Mutating a nanobody against a DUF6922 domain-containing protein

The target, a DUF6922 domain-containing protein from Bacillota: MKKTIPERFKIYFWDVNIDEIDLEKHKRFVIERILNYGDHQALFWLKENYDETMIKEAVKKSRNLTRKTARFWQAYFNLSEEEMRCFTKF

The starting nanobody, numbered sequentially along the chain: QVQLVESGGGLVRPGGSLRLSCAASGSFSHIEIMGWYRQAPGKQRELVARITSGGSTEYADSVKGRFTISRDNAKNAVYLQMNSLKPEDTAVYYCNALIIGRGPYQYWGQGTQVTVSS

This is the structural model for those sequences.
Amino acid sequence: MKKTIPERFKIYFWDVNIDEIDLEKHKRFVIERILNYGDHQALFWLKENYDETMIKEAVKKSRNLTRKTARFWQAYFNLSEEEMRCFTKF
Amino acid sequence: QVQLVESGGGLVRPGGSLRLSCAASGSFSHIEIMGWYRQAPGKQRELVARITSGGSTEYADSVKGRFTISRDNAKNAVYLQMNSLKPEDTAVYYCNALIIGRGPYQYWGQGTQVTVSS
């Protein structure tokens, strides 16, 4: 049985067909989208489907977090700027 | 759409106590973490204490044993009981909240001055 994005969160995936999203194959995309735009229910769902370690790694490695989002998750995970690609140059 | 309002700062002698309060108001669905940061003249802003919605706490080493953070989820408020105050605790204290509304956002209060001096 294949898990998919719940219909109530379709608004966060406006540019794709959510029926074609594989939660394992496209996990970085799903995590980044919910981290940027999700409400409390979407974030709760994210935590039910992905380990805190996976989510934390996405926060550290993503360059696709908005500035507001990056600051939120930096504080949430108690990360330094040097640990996050959103705040470092190559 | 969210405001954090601090109160309770002031002038106190070394060894004295103060209690800071901060309340969140506005449109939001969930407050993940509330806490206090401070900034002394010429220094960077530093974490003092924070508390999660579930009650887990974190303190700066310099305040452990002297400061106690608490939270009232029904009032969306956080409190900092500051005992055994020292001159080096002198700073502007800022309320901070990690809030979920239409997505995640971090909010700051305007700050309240705490001065510890004889």

All structures and binding changes here are computed predictions, not measurements.

1. I33R+P104E+Y105I is predicted to impair binding severely relative to the starting design, our template (the best design so far). In the template, CDR1's I33 rests on target Y76, while CDR3's P104 and Y105 lie against target F72 and K68. The mutant has no reliable pose. Replacing two nonpolar contacts with charges may be costly, though the mutations cannot be judged separately.

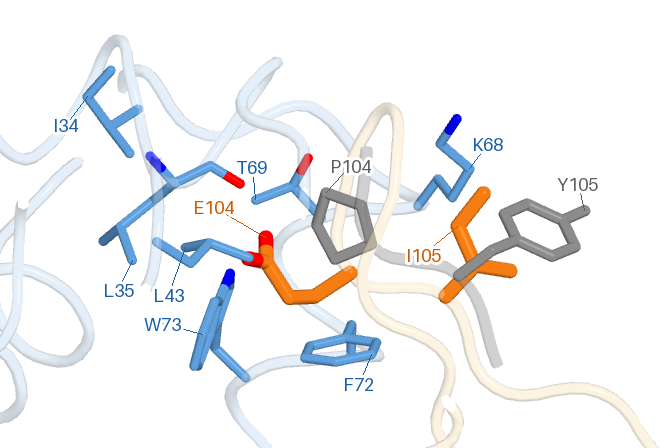
P104E and Y105I overlaid on the template's pose near target K68, T69 and F72, with old side chains gray, new ones orange and target residues blue. Only one of the repeated predictions is pictured each time, with dashes for its possible hydrogen bonds; the discussion ignores those that don't recur across predictions.

2. With G103H+P104D+Y105E+Q106L, predicted binding is reduced. This CDR3 stretch runs from G103, which skims target Y37, G38 and D39, to Q106, which skims target R71, F72 and A75. The mutant's placement is uncertain. Aspartate is probably a poor substitute for proline against the F72 ring, but any of the four could contribute.

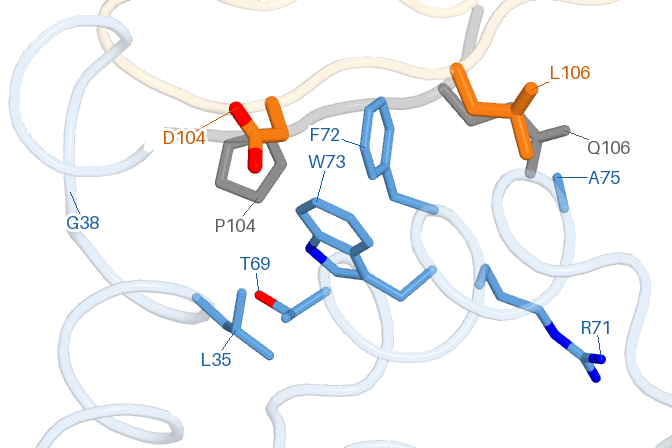
P104D and Q106L with target L35, R71, F72 and A75.

3. The predicted effect of H30Y+R102W+Y105W+Q106Y is strongly negative. Large aromatics replace H30, which leans on target H40, Y105 beside target K68, and the lightly engaged R102 and Q106. Added bulk could crowd the interface, although there is no dependable pose to confirm it.

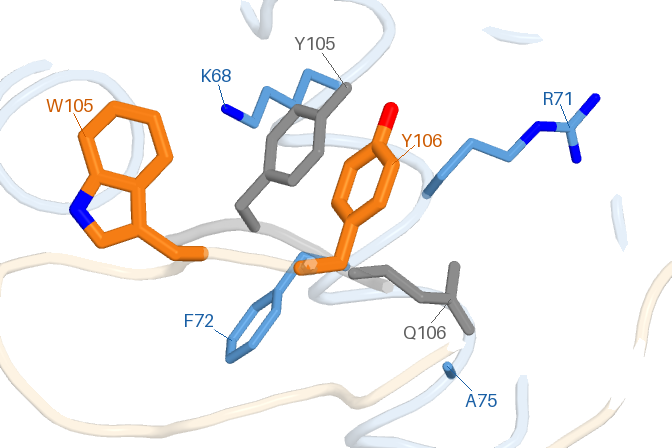
Y105W and Q106Y beside target K68, R71, F72 and A75.

4. Y105N is predicted to improve binding. The tyrosine only packed against target K68, whereas asparagine keeps that contact and adds a hydrogen bond. Nanobody Q106 also gains a hydrogen bond to the backbone of target R71. A compact amide seems to suit the lysine and may let the loop settle better. This mutant becomes the template.

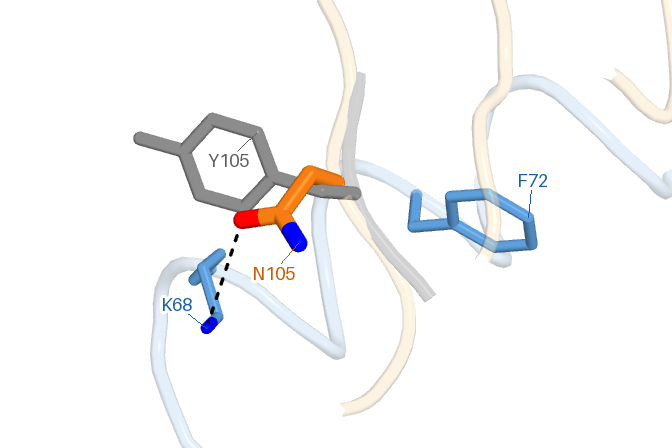
Y105N next to target K68 and F72.

5. For E32S+I33M+I100A+N105D, predicted binding is sharply reduced, and the pose becomes unreliable. In the template, CDR3's I100 fills the space among target D39, H40, L43 and F72, which alanine is probably too small to do. However, the mutant also alters nanobody E32 near target H40, I33 on Y76 and N105 on K68, so the cause stays open.

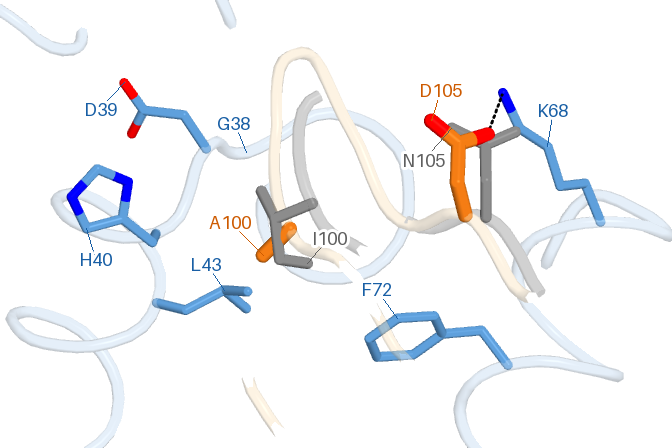
I100A and N105D with target D39, H40, L43, K68 and F72.

6. S29Y+I99V+Q106E has a negative predicted effect. CDR1 position 29 makes no consistent contact as either residue, and valine at 99 grazes target F72 just as isoleucine did. The visible change is at 106, where glutamate loses the hydrogen bond to the target's R71 backbone. That may matter here, since glutamate lacks glutamine's amide donor.

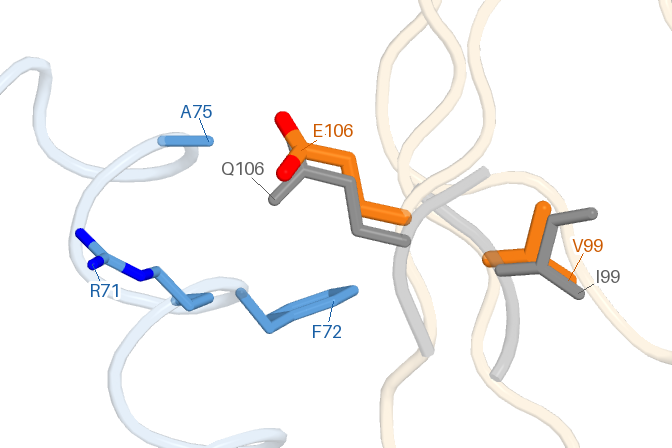
Q106E and I99V near target R71, F72 and A75.

7. With I99V alone, predicted binding is essentially unchanged, and the template stays. Either side chain at this CDR3 position only brushes target F72, so losing a methyl group appears harmless. The previous drop therefore more likely involves S29Y, Q106E or the combination.

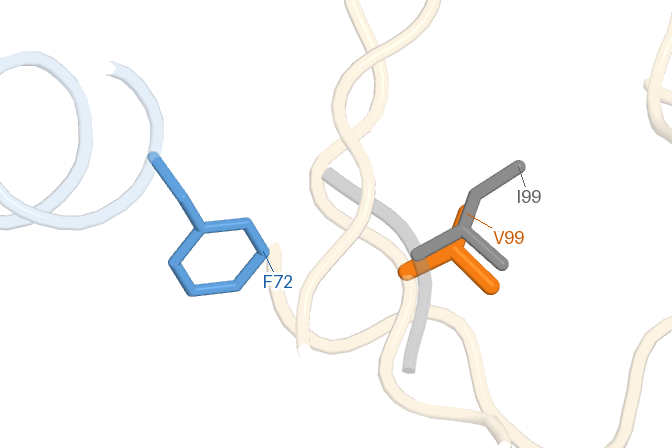
I99V beside target F72.

8. L98I+G103K+P104W+N105H is predicted to impair binding greatly. In the template's CDR3, L98 sits against target F72, A75 and Y76, G103 skims Y37 and G38, P104 rests on T69 and F72, and N105 bonds to K68. No trustworthy pose emerges, perhaps because so much of the contact surface is reshaped at once.

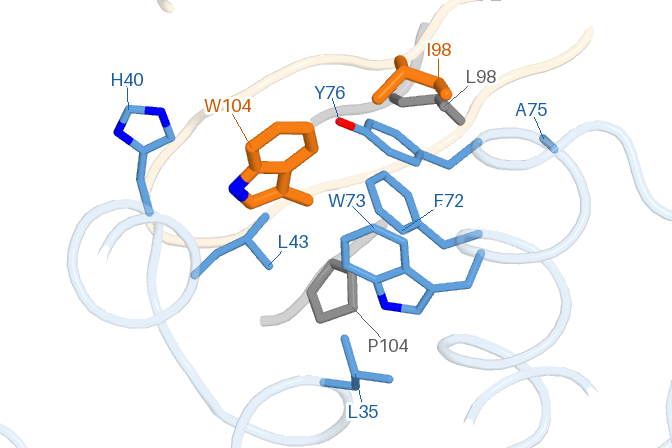
P104W and L98I among target L43, F72, W73, A75 and Y76.

9. Predicted binding is much reduced by R50G+P104H+N105I+Q106R. CDR2's R50 hydrogen-bonds to the backbone of target A75 and Y76, near a helix end where exposed carbonyls typically welcome arginine. Glycine cannot do that, and isoleucine at 105 cannot hydrogen-bond to target K68. The contacts of P104 and Q106 are also at stake, and the uncertain pose cannot separate these effects.

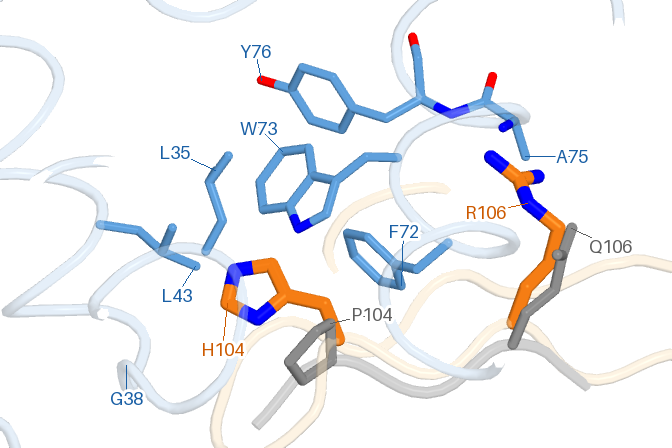
P104H and Q106R overlaid on the template's pose near target L43, F72, A75 and Y76.

10. I33L+R50Y+R102K also has a strongly negative predicted effect, with no well-defined pose. Nanobody R102 has no regular partner in the template, so suspicion falls on the other two. Tyrosine is unlikely to reproduce R50's backbone hydrogen bonds, and leucine may meet target Y76 differently from I33.

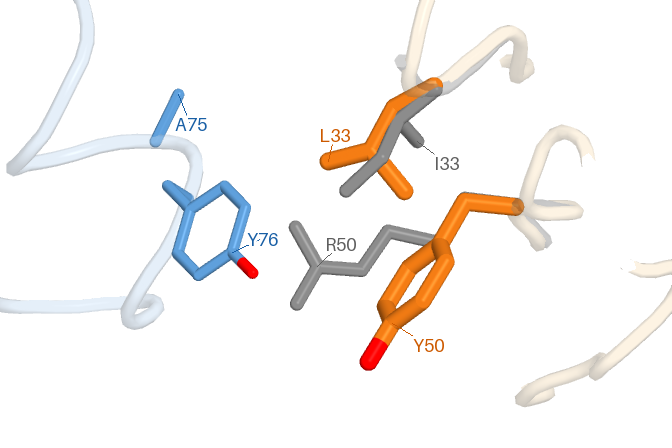
R50Y and I33L overlaid on the template's pose beside target A75 and Y76.

11. With S29Y+H30S+G103R+Q106E, predicted binding is improved. G103 only skimmed the target, but R103 packs on target Y37 and hydrogen-bonds to the backbone of L35, N36 and G38. Arginine's reach and charge plausibly suit this helix end. In CDR1, Y29 takes over the contact with target H40 that position 30 gives up, and CDR3's R102 gains a backbone-to-backbone hydrogen bond with H40.

There are losses too: nanobody I100 leaves target D39 and F72, and E106 lacks the bond to R71. Since S29Y and Q106E also appeared in mutant 6, G103R is an attractive explanation, but it is not tested alone. All four mutations enter the template.

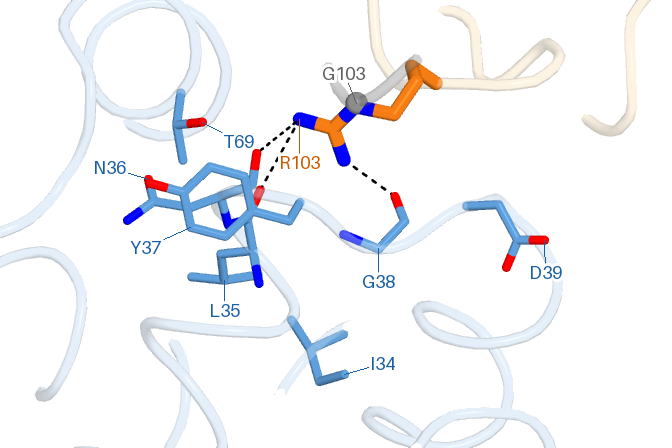
G103R with target L35, N36, Y37 and G38.

12. L98Q is predicted to impair binding severely and leaves no reliable pose. The leucine covers target F72, A75 and Y76, a largely nonpolar patch. Glutamine is similar in size, but its amide probably finds little there to compensate for leaving water.

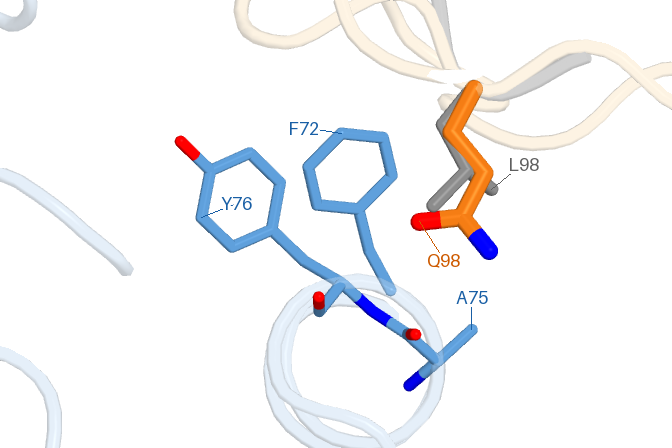
L98Q overlaid on the template's pose against target F72, A75 and Y76.

13. For I33L+G101P+P104I, the predicted effect is strongly negative. In the template, I33 contacts target Y76, G101 lightly touches H40, and P104 now nestles against L43 and F72. Moving a proline within CDR3 could change the loop's shape, though the mutant's placement is too uncertain to tell, and I33L may contribute.

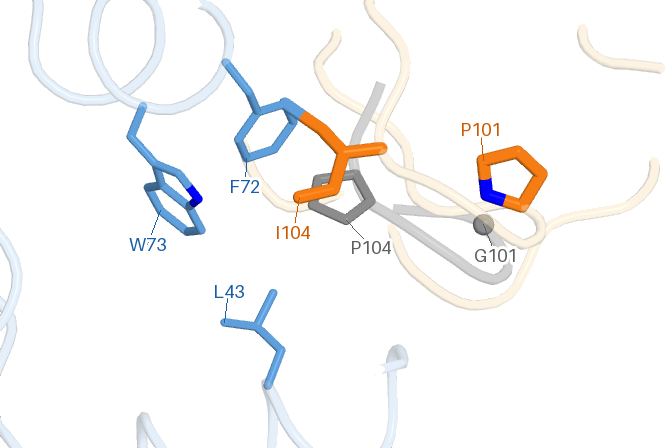
P104I and G101P near target L43, F72 and W73.

14. L98I alone greatly reduces predicted binding, again without a dependable pose. Isoleucine is about as hydrophobic as leucine but branches closer to the backbone. Together with L98Q, this suggests that the patch formed by target F72, A75 and Y76 needs leucine's shape as well as its nonpolar character.

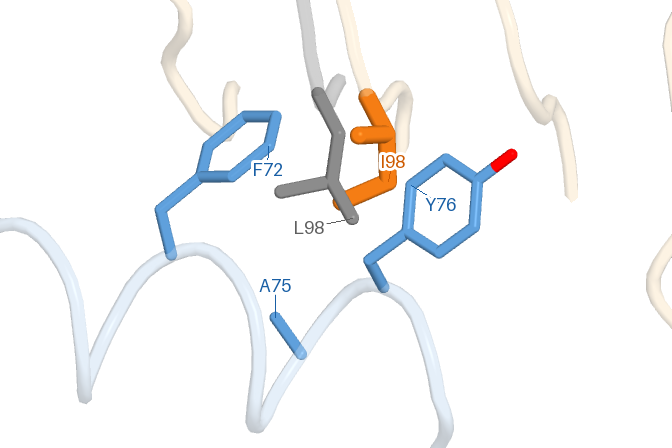
L98I against target F72, A75 and Y76.

15. P104L is predicted to impair binding heavily, and the pose is again unresolved. Leucine should be chemically compatible with target L43 and F72, so proline probably offers something more, such as a compact fit or a fixed bend in CDR3. That would fit the poor predictions for every other mutant that replaces it.

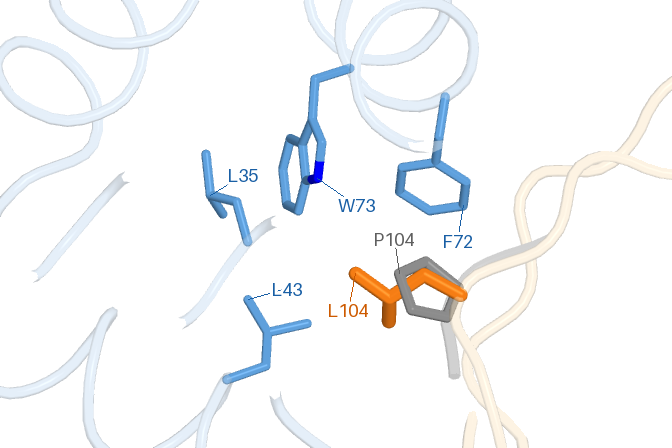
P104L among target L35, L43, F72 and W73.

16. G101S leaves predicted binding about the same, so it is not adopted. Serine, like glycine, makes only glancing contact with target H40. Nanobody N105 loses its hydrogen bond to target K68 at no clear cost, suggesting that this bond is not essential in the current template.

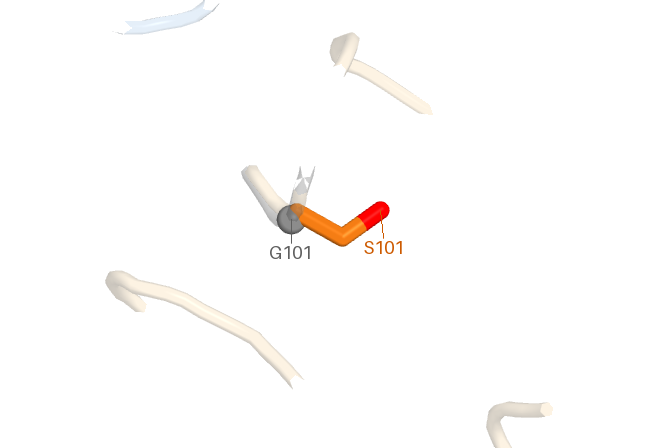
G101S, with no target residue close enough to be drawn.

17. The predicted effect of T52S+S53N+G55R is positive. None of these CDR2 positions makes a persistent target contact before or after, although CDR3's I100 newly packs on target F44. The contacts do not explain how these mutations help, so the effect may be indirect. All three are carried into the template.

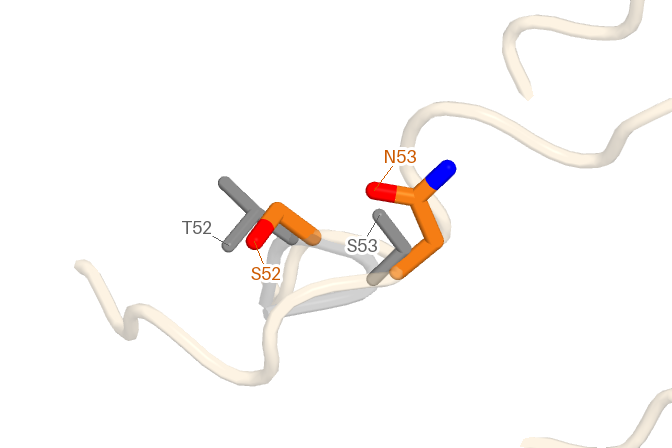
T52S and S53N, with no target residue near enough to be drawn.

18. With S30D+I100R+R102P, predicted binding is greatly reduced and no convincing pose remains. In the template, S30 touches target F44 and I100 packs on H40 and F44, so both new charges would face aromatic rings. R102 lies against target D39 and shares a backbone hydrogen bond with H40, which proline could disrupt because it has no backbone NH. Each is a plausible cause.

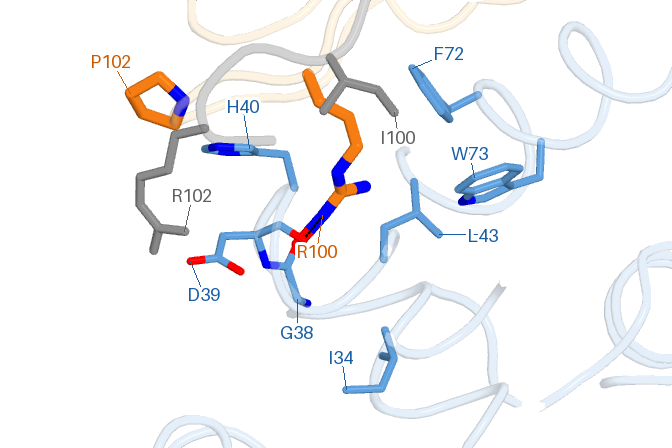
I100R and R102P near target D39, H40, L43 and F72.

The best design overall is mutant 17: QVQLVESGGGLVRPGGSLRLSCAASGSFYSIEIMGWYRQAPGKQRELVARISNGRSTEYADSVKGRFTISRDNAKNAVYLQMNSLKPEDTAVYYCNALIIGRRPNEYWGQGTQVTVSS

It carries S29Y+H30S+T52S+S53N+G55R+G103R+Y105N+Q106E. Its predicted binding is greatly improved over the start, though the modelled interface is only moderately confident.

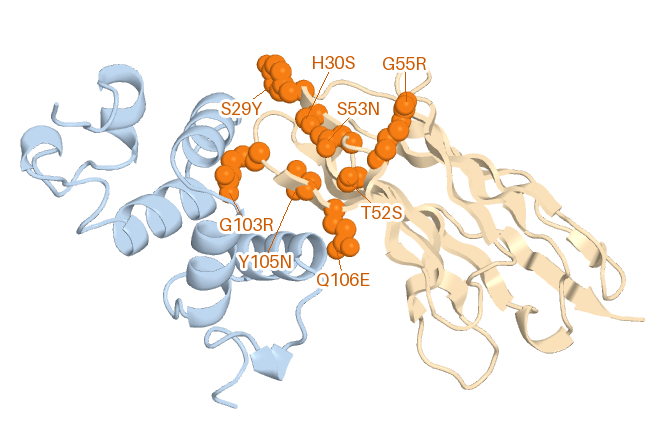
The whole final complex, with the target pale blue, the nanobody pale orange and side chains that differ from the start as orange spheres.

For this target, the predictions favor a closely fitted nonpolar center. The firmest evidence is for nanobody L98 on target F72, A75 and Y76, and P104 on target L43 and F72, where even a single hydrophobic replacement fares badly. Nanobody I33 on target Y76, and Y29 and I100 on target H40 and F44, extend this packing, though none is tested alone.

Around that center, the predictions favor polar partners. A small amide at nanobody 105 beats tyrosine beside target K68. The best model also has R103 bonding to the target backbone at L35, N36 and G38, R50 doing likewise at A75 and Y76, and R102 pairing with the H40 backbone. Nanobody E32 forms a salt bridge with target K47, and E58 hydrogen-bonds to target N78.

Positions 99 and 101 tolerate the small changes tried. The predictions argue against replacing L98 or P104 and, less directly, against losing R50, shrinking or charging I100, or loading CDR3 with large aromatics.